The target is a thioredoxin from Bacteroidota: MKVLRFFILGMFITGMASSCVSRATGDDEKGQQLAEAGDVEVHYFHMTRRCATCKAVEEVTREAVTTFYEGKVGFTSWNIDESDGKEKAQELGVSGQTLLIVKGNTKINLTSEAFLTALSDPDKLKQTIRERIDPLL

The starting design is a 65-residue minibinder: DELEELFEEGKEEMPQRPATEEGMEDFKEEVKEEARRKGLSEKDIGSLLSAVEANYMQYIYRAQQ

Structure prediction before any mutation:
């Protein structure tokens, strides 16, 4: 929904005679251009020590992303205690267990929903993931 | 709805508890008892406790950093 206004405000769909643009320099315009250039990626951040809920979030999310999108959406699981996971978490502005959907500058945090549903209602978690990814494609 | 409210309440109360596994188990027991008093189903209680555990483990982790 919030993306609708973002696309419709006459942003360059017709080749901007008026890109006055839009010289982007509205931060929105730069952000949108960067976001549209990026692929959708799903990141799950976890610690070395993991509970059943944490493992279930990863498993359900990986299954949903691979089954529904067949490589159009990437999924990566990160251990935040390792250097690459710590660096990625810092890059994305997260500091703990997090399920995050990213496209460019757009970030959607699903962590609470995932913790509450991964074990008890995994189909609901998969539906939530689809609802949040589909508008980004 | 009430499940999410109980989870959010637990996140606010958690930092007042010991950052230990024993503190986690004690806290989970209190949350379970409150959820039963509010009439949540055993399925919903299980969901709540699994989410509480995941969050509490992060709380313990951060205390060790």
């Amino acid at each position: 929904m919030k993306v609708l206004r973002f696309f419709i405000l006459g942003m360059f769909i017709t080749g901007m005679a008026s890109s006055c643009v839009s010289r982007a320099t509205g931060d929105d315009e730069k952000g949108q251009q960067l976001a549209e250039a990026g692929d959708v990626e799903v990141h799950y951040f976890h610690m070395t020590r993991r509970c059943a809920t944490c493992k279930a979030v990863e498993e359900v999310t990986r299954e949903a992303v691979t089954t529904f999108y067949e490589g159009k959406v990437g999924f990566t699981s990160w251990n935040i205690d390792e250097s690459d996971g710590k660096e990625k978490a810092q890059e994305l502005g997260v500091s703990g267990q997090t399920l995050l959907i990213v496209k460019g500058n757009t970030k959607i945090n699903l962590t609470s929903e995932a913790f509450l549903t991964a074990l008890s209602d995994p189909d609901k978690l998969k539906q939530t993931i689809r609802e949040r990814i589909d508008p980004l494609l | 709805d009430e499940l999410e409210e109980l989870f959010e309440e637990g996140k606010e109360e958690m930092p007042q508890r010991p950052a230990t596994e024993e503190g986690m188990e004690d806290f989970k027991e209190e949350v379970k008892e409150e959820a039963r008093r509010k009439g949540l189903s055993e399925k919903d209680i299980g969901s709540l406790l699994s989410a509480v555990e995941a969050n509490y483990m992060q709380y313990i982790y951060r205390a060790q950093q």

The site on the target includes Thr53, Ser112, Phe115 and Leu116 in helices, along with loop residues such as Met47, Arg49 and Ser95 to Gln97. The binder meets it mostly with helix 3. Every structure and outcome here is computed, with nothing measured in a lab. Each variant is compared with the baseline, the best design so far.

We begin with alanine in place of the binder's Gln58, which lies against the target's Met47, Gly96 and Gln97 and hydrogen-bonds to the Gln97 backbone. This variant comes out behind in the prediction. The binder shifts, the alanine meets Leu116 instead, and a salt bridge to Arg49 disappears. Glutamine probably helps set the pose.

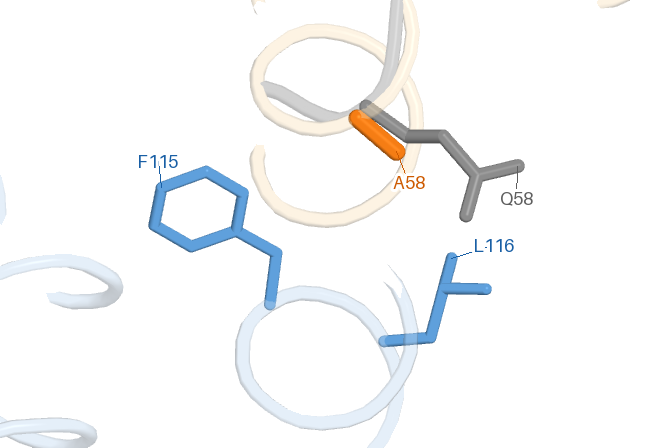
Alanine (orange) in place of Gln58 (gray) near the target's Phe115 and Leu116 (blue), with the old binder overlaid on the new pose. Dashes in these pictures mark polar contacts in a single prediction; a bond that most other predictions lack is treated as absent in the text.

Next is proline in place of Ala51, a helix 3 residue nestled against the target's Phe115 and Leu116. The result is expected to be a much weaker binder. Proline keeps both contacts, but others are lost, including the hydrogen bond to the target's Ser120. Its ring likely distorts a closely fitted helix.

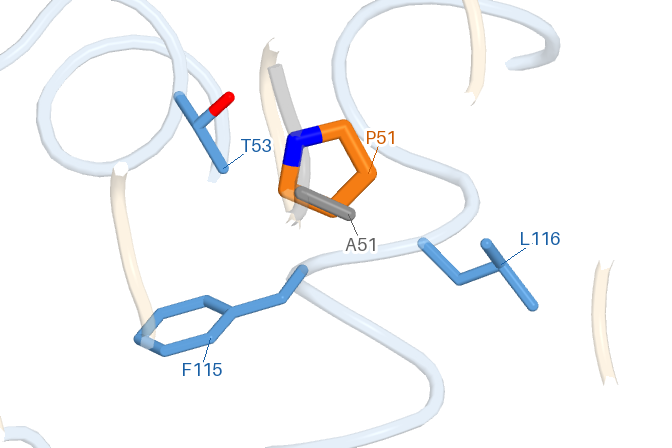
Proline in place of Ala51 near the target's Thr53, Phe115 and Leu116, with the old binder overlaid on the new pose.

In helix 2, we put glycine in place of Glu21, which forms the salt bridge with the target's Arg49. The prediction leaves this variant far behind, with no reliable binding arrangement. Losing the charge may combine with glycine's tendency to loosen helices.

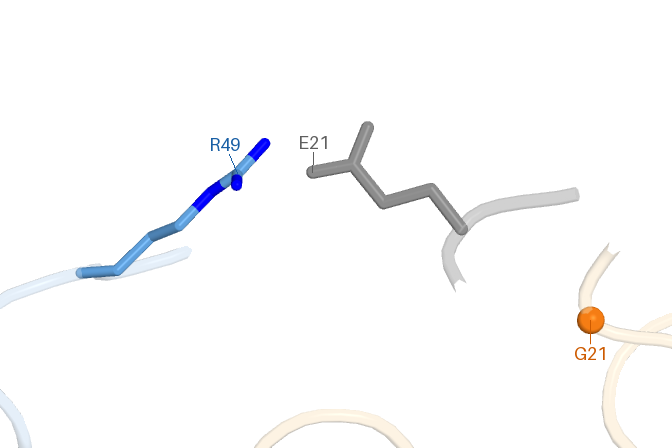
Glycine in place of Glu21, overlaid on the baseline pose beside the target's Arg49.

Now take methionine in place of Asn55, which only grazes the target's Phe115 from helix 3. This one is expected to be a stronger binder. Methionine rests against the aromatic ring, where a flexible, nonpolar chain plausibly fits better than a short amide. The change joins the baseline.

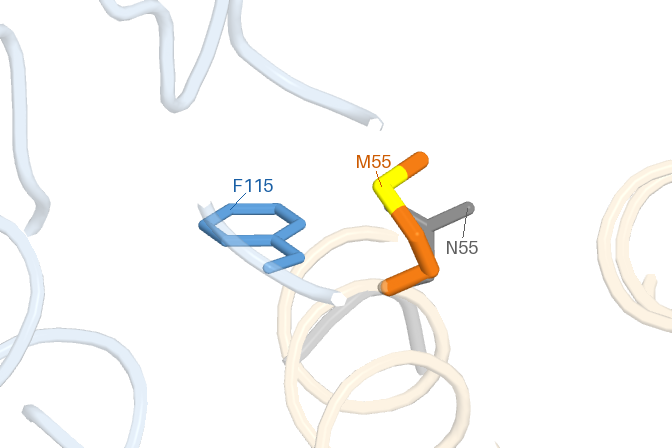
Methionine in place of Asn55, with the target's Phe115.

In helix 1, consider leucine in place of Phe7, which covers the target's Ser112 and Leu116. The prediction is about level, so the baseline stays. Leucine keeps only Leu116, and the binder's Lys11 loses its hydrogen bond to Ser112. Met55 now reaches that serine, perhaps compensating.

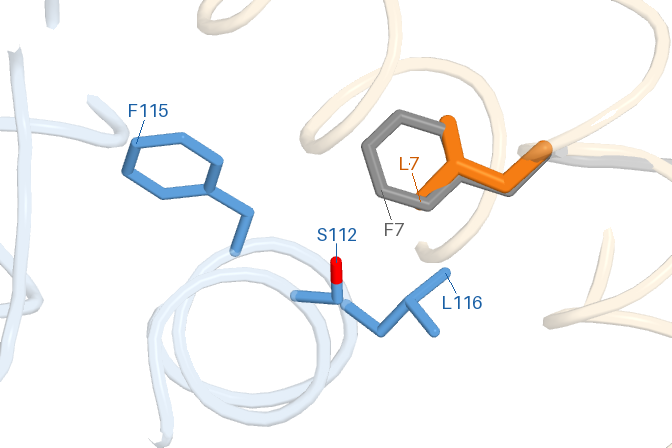
Leucine in place of Phe7, with the target's Ser112, Phe115 and Leu116.

What about phenylalanine in place of the binder's Ala54? The alanine sits against the target's Thr53 and Phe115, and its backbone hydrogen-bonds to Gln97. The variant comes out far behind in the prediction. The ring reaches the target's Cys51 and Cys54, but polar links to Ser112, Leu116 and Asp121 vanish, suggesting that its bulk pries the partners apart.

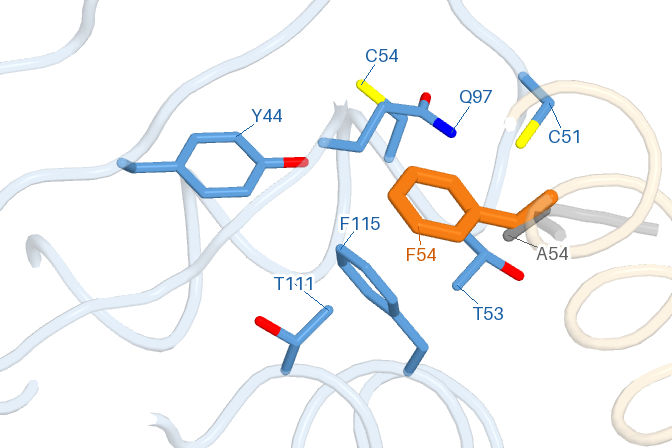
Phenylalanine in place of Ala54, with target residues including Cys51, Thr53, Cys54, Gln97 and Phe115.

Back in helix 1, we try arginine in place of Glu4, which just brushes the target's Leu116. Predicted binding is essentially unchanged, and Glu4 stays. Arginine does touch Ser112 and form a salt bridge with the target's Glu113, but such a pair may be worth little if water surrounds it.

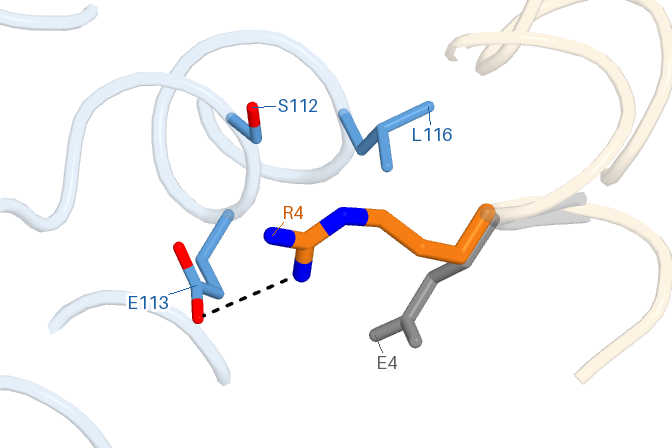
Arginine in place of Glu4, with the target's Ser112, Glu113 and Leu116.

Then comes leucine in place of Glu21, the partner of the target's Arg49. We get what is expected to be a weaker binder. Leucine hardly reaches the arginine. Since it suits helices well, the result points to the missing negative charge.

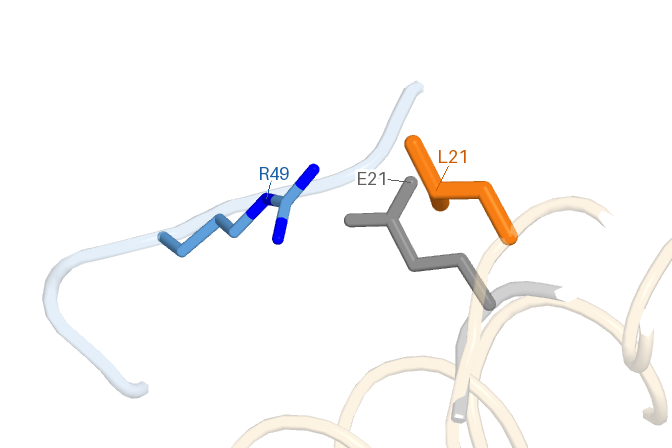
Leucine in place of Glu21, with the target's Arg49.

Here is histidine in place of Gln58, the residue lying along the target's Met47, Gly96 and Gln97. It finishes behind in the prediction. Histidine keeps Gly96 and the hydrogen bond to the Gln97 backbone, but no longer rests on Met47 or Gln97. A rigid ring seems to follow this surface less well.

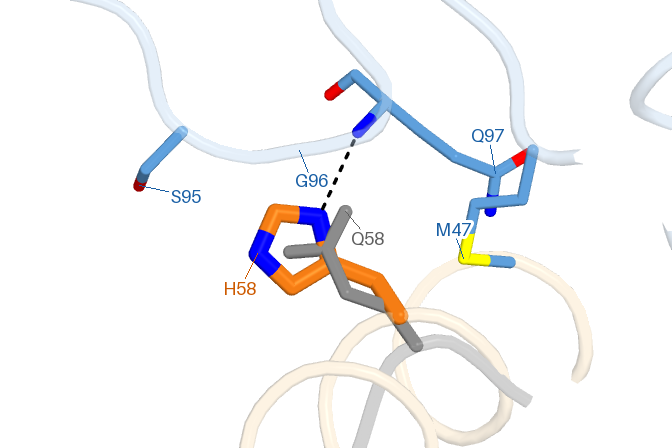
Histidine in place of Gln58, with the target's Met47, Ser95, Gly96 and Gln97.

We turn to tyrosine in place of the binder's Ala54, between the target's Thr53 and Phe115. This is expected to be a far weaker binder, and no trustworthy pose emerges. As with phenylalanine, there is probably too little room for a ring.

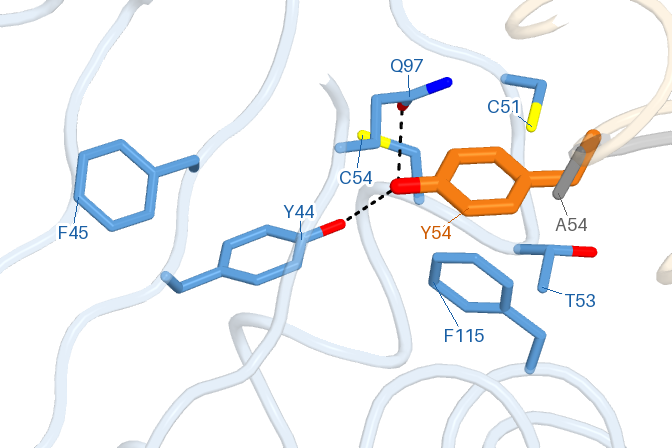
Tyrosine in place of Ala54, with target residues including Thr53, Gln97 and Phe115.

Near the end of helix 3, we put phenylalanine in place of Arg62, which hydrogen-bonds to the target's Ser95. The variant comes out ahead in the prediction and becomes the baseline. The hydrogen bond goes, and the ring settles on Gly96. Glycine leaves its backbone exposed, which likely suits a flat aromatic face.

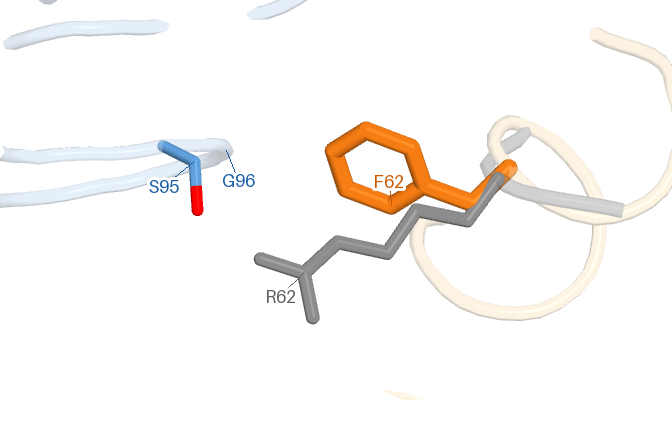
Phenylalanine in place of Arg62, with the target's Ser95 and Gly96.

Now for isoleucine in place of Phe7, over the target's Ser112 and Leu116. A weaker binder is expected. Isoleucine keeps Leu116, while both its own contact and Lys11's bond with Ser112 are missing. Leucine lost those too without penalty, so they cannot be the whole explanation. Isoleucine's branching near the backbone may fit the helix less well.

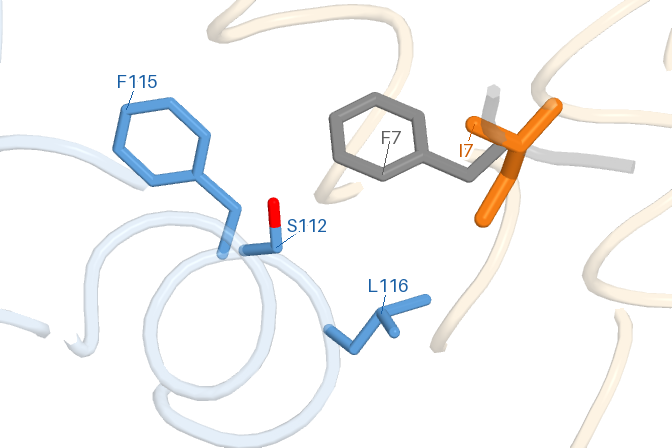
Isoleucine in place of Phe7, with the target's Ser112, Phe115 and Leu116.

Consider serine in place of the binder's Ala51, against the target's Phe115 and Leu116. The prediction puts it far behind. Serine gains a hydrogen bond to the Phe115 backbone but loses Leu116. Even a small hydroxyl appears costly in this snug, nonpolar spot.

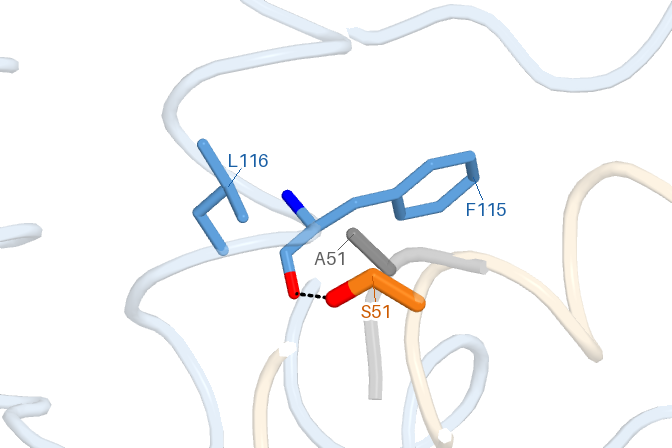
Serine in place of Ala51, with the target's Phe115 and Leu116.

At the same spot, we try glutamate in place of Ala51. This variant is expected to be a much weaker binder. Glutamate touches both of alanine's partners, but the binder's Phe7 and Lys11 lose their hold on the target. A larger, charged group probably crowds out helix 1.

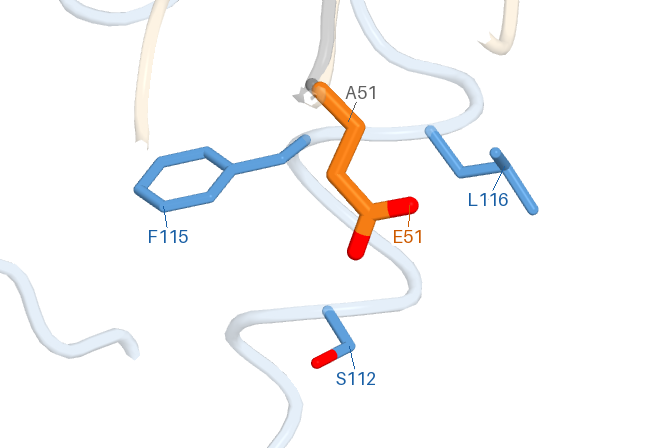
Glutamate in place of Ala51, with the target's Ser112, Phe115 and Leu116.

Next we put asparagine in place of Gln58, which in this baseline touches the target's Met47 and Gly96 and hydrogen-bonds to both the backbone and side chain of Gln97. It comes out behind in the prediction. The shorter amide keeps both bonds but misses Met47. All three replacements lose that contact, so glutamine's reach seems to matter.

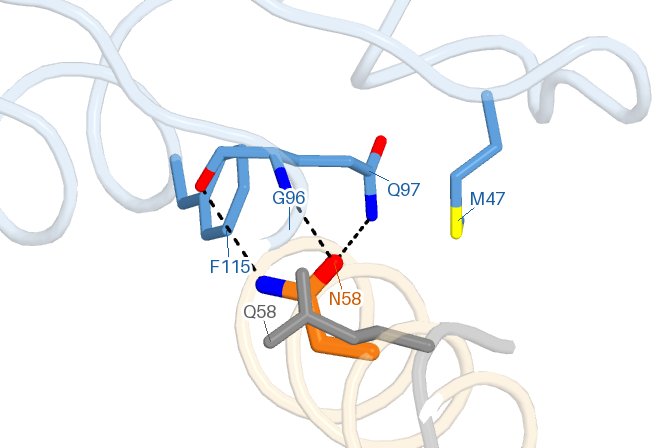
Asparagine in place of Gln58, with the target's Met47, Gly96, Gln97 and Phe115.

Earlier in helix 3, take asparagine in place of Ser50, whose backbone hydrogen-bonds to the target's Thr53. This is expected to be a stronger binder, and we carry it forward. The same bond remains and no new contact appears, while the binder's Met57 leaves the target's Arg50. The contacts do not explain the gain.

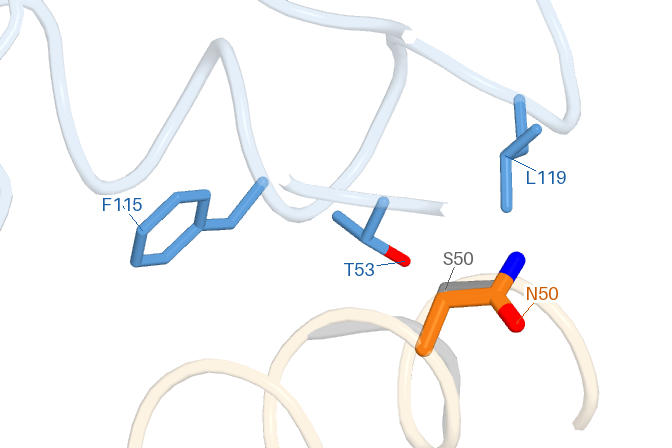
Asparagine in place of Ser50, with the target's Thr53, Phe115 and Leu119.

In helix 1, we put phenylalanine in place of Leu3, which leans on the target's Leu116. The variant falls behind in the prediction. The ring still meets Leu116, but the binder shifts. Despite some added packing, Lys11 loses its hydrogen bond to the target's Ser112, and Gln58 loses one to Gln97. The extra bulk may be what displaces them.

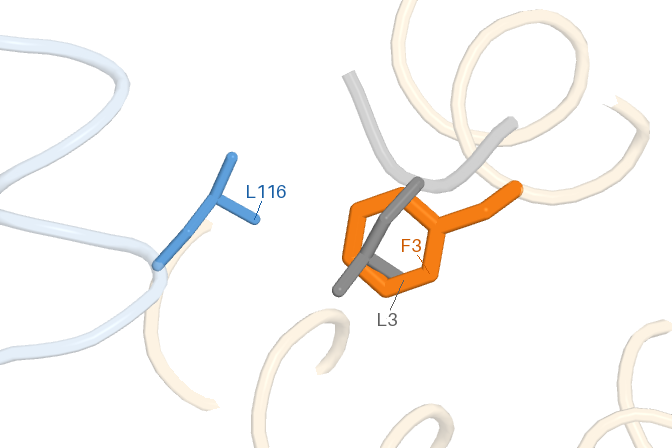
Phenylalanine in place of Leu3, with the target's Leu116.

The best design therefore carries methionine in place of Asn55, phenylalanine in place of Arg62 and asparagine in place of Ser50. It is expected to be a much stronger binder than the starting design, and its interface is predicted with confidence.

Its sequence is: DELEELFEEGKEEMPQRPATEEGMEDFKEEVKEEARRKGLSEKDIGSLLNAVEAMYMQYIYFAQQ

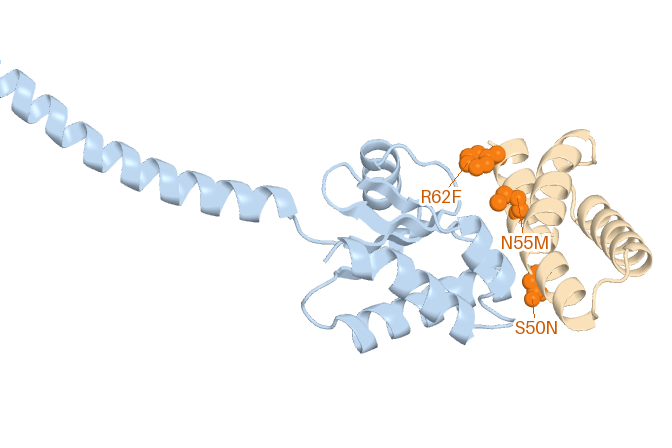
The whole final complex, with the target pale blue, the binder pale orange and the changed side chains as orange spheres.

So what does this target want? Against its Phe115 and Leu116, the predictions favor nonpolar side chains of well-matched size: leucine at binder position 3, phenylalanine or leucine at 7, methionine at 55, and alanine at the tightly fitted positions 51 and 54. Along the target's loops, they favor glutamate at binder position 21 to pair with Arg49, glutamine at 58 to span Met47 and Gln97, and phenylalanine at 62 over Gly96. Asparagine is preferred to serine at 50, for unclear reasons. The binder's Met57 and Tyr61 also contact the target, but remain untested.

The predictions argue against proline, serine or glutamate at 51, aromatic rings at 3 or 54, isoleucine at 7, and giving up either Glu21 or Gln58. An added salt bridge or hydrogen bond does not by itself improve predicted binding here, and a close fit appears to count for more.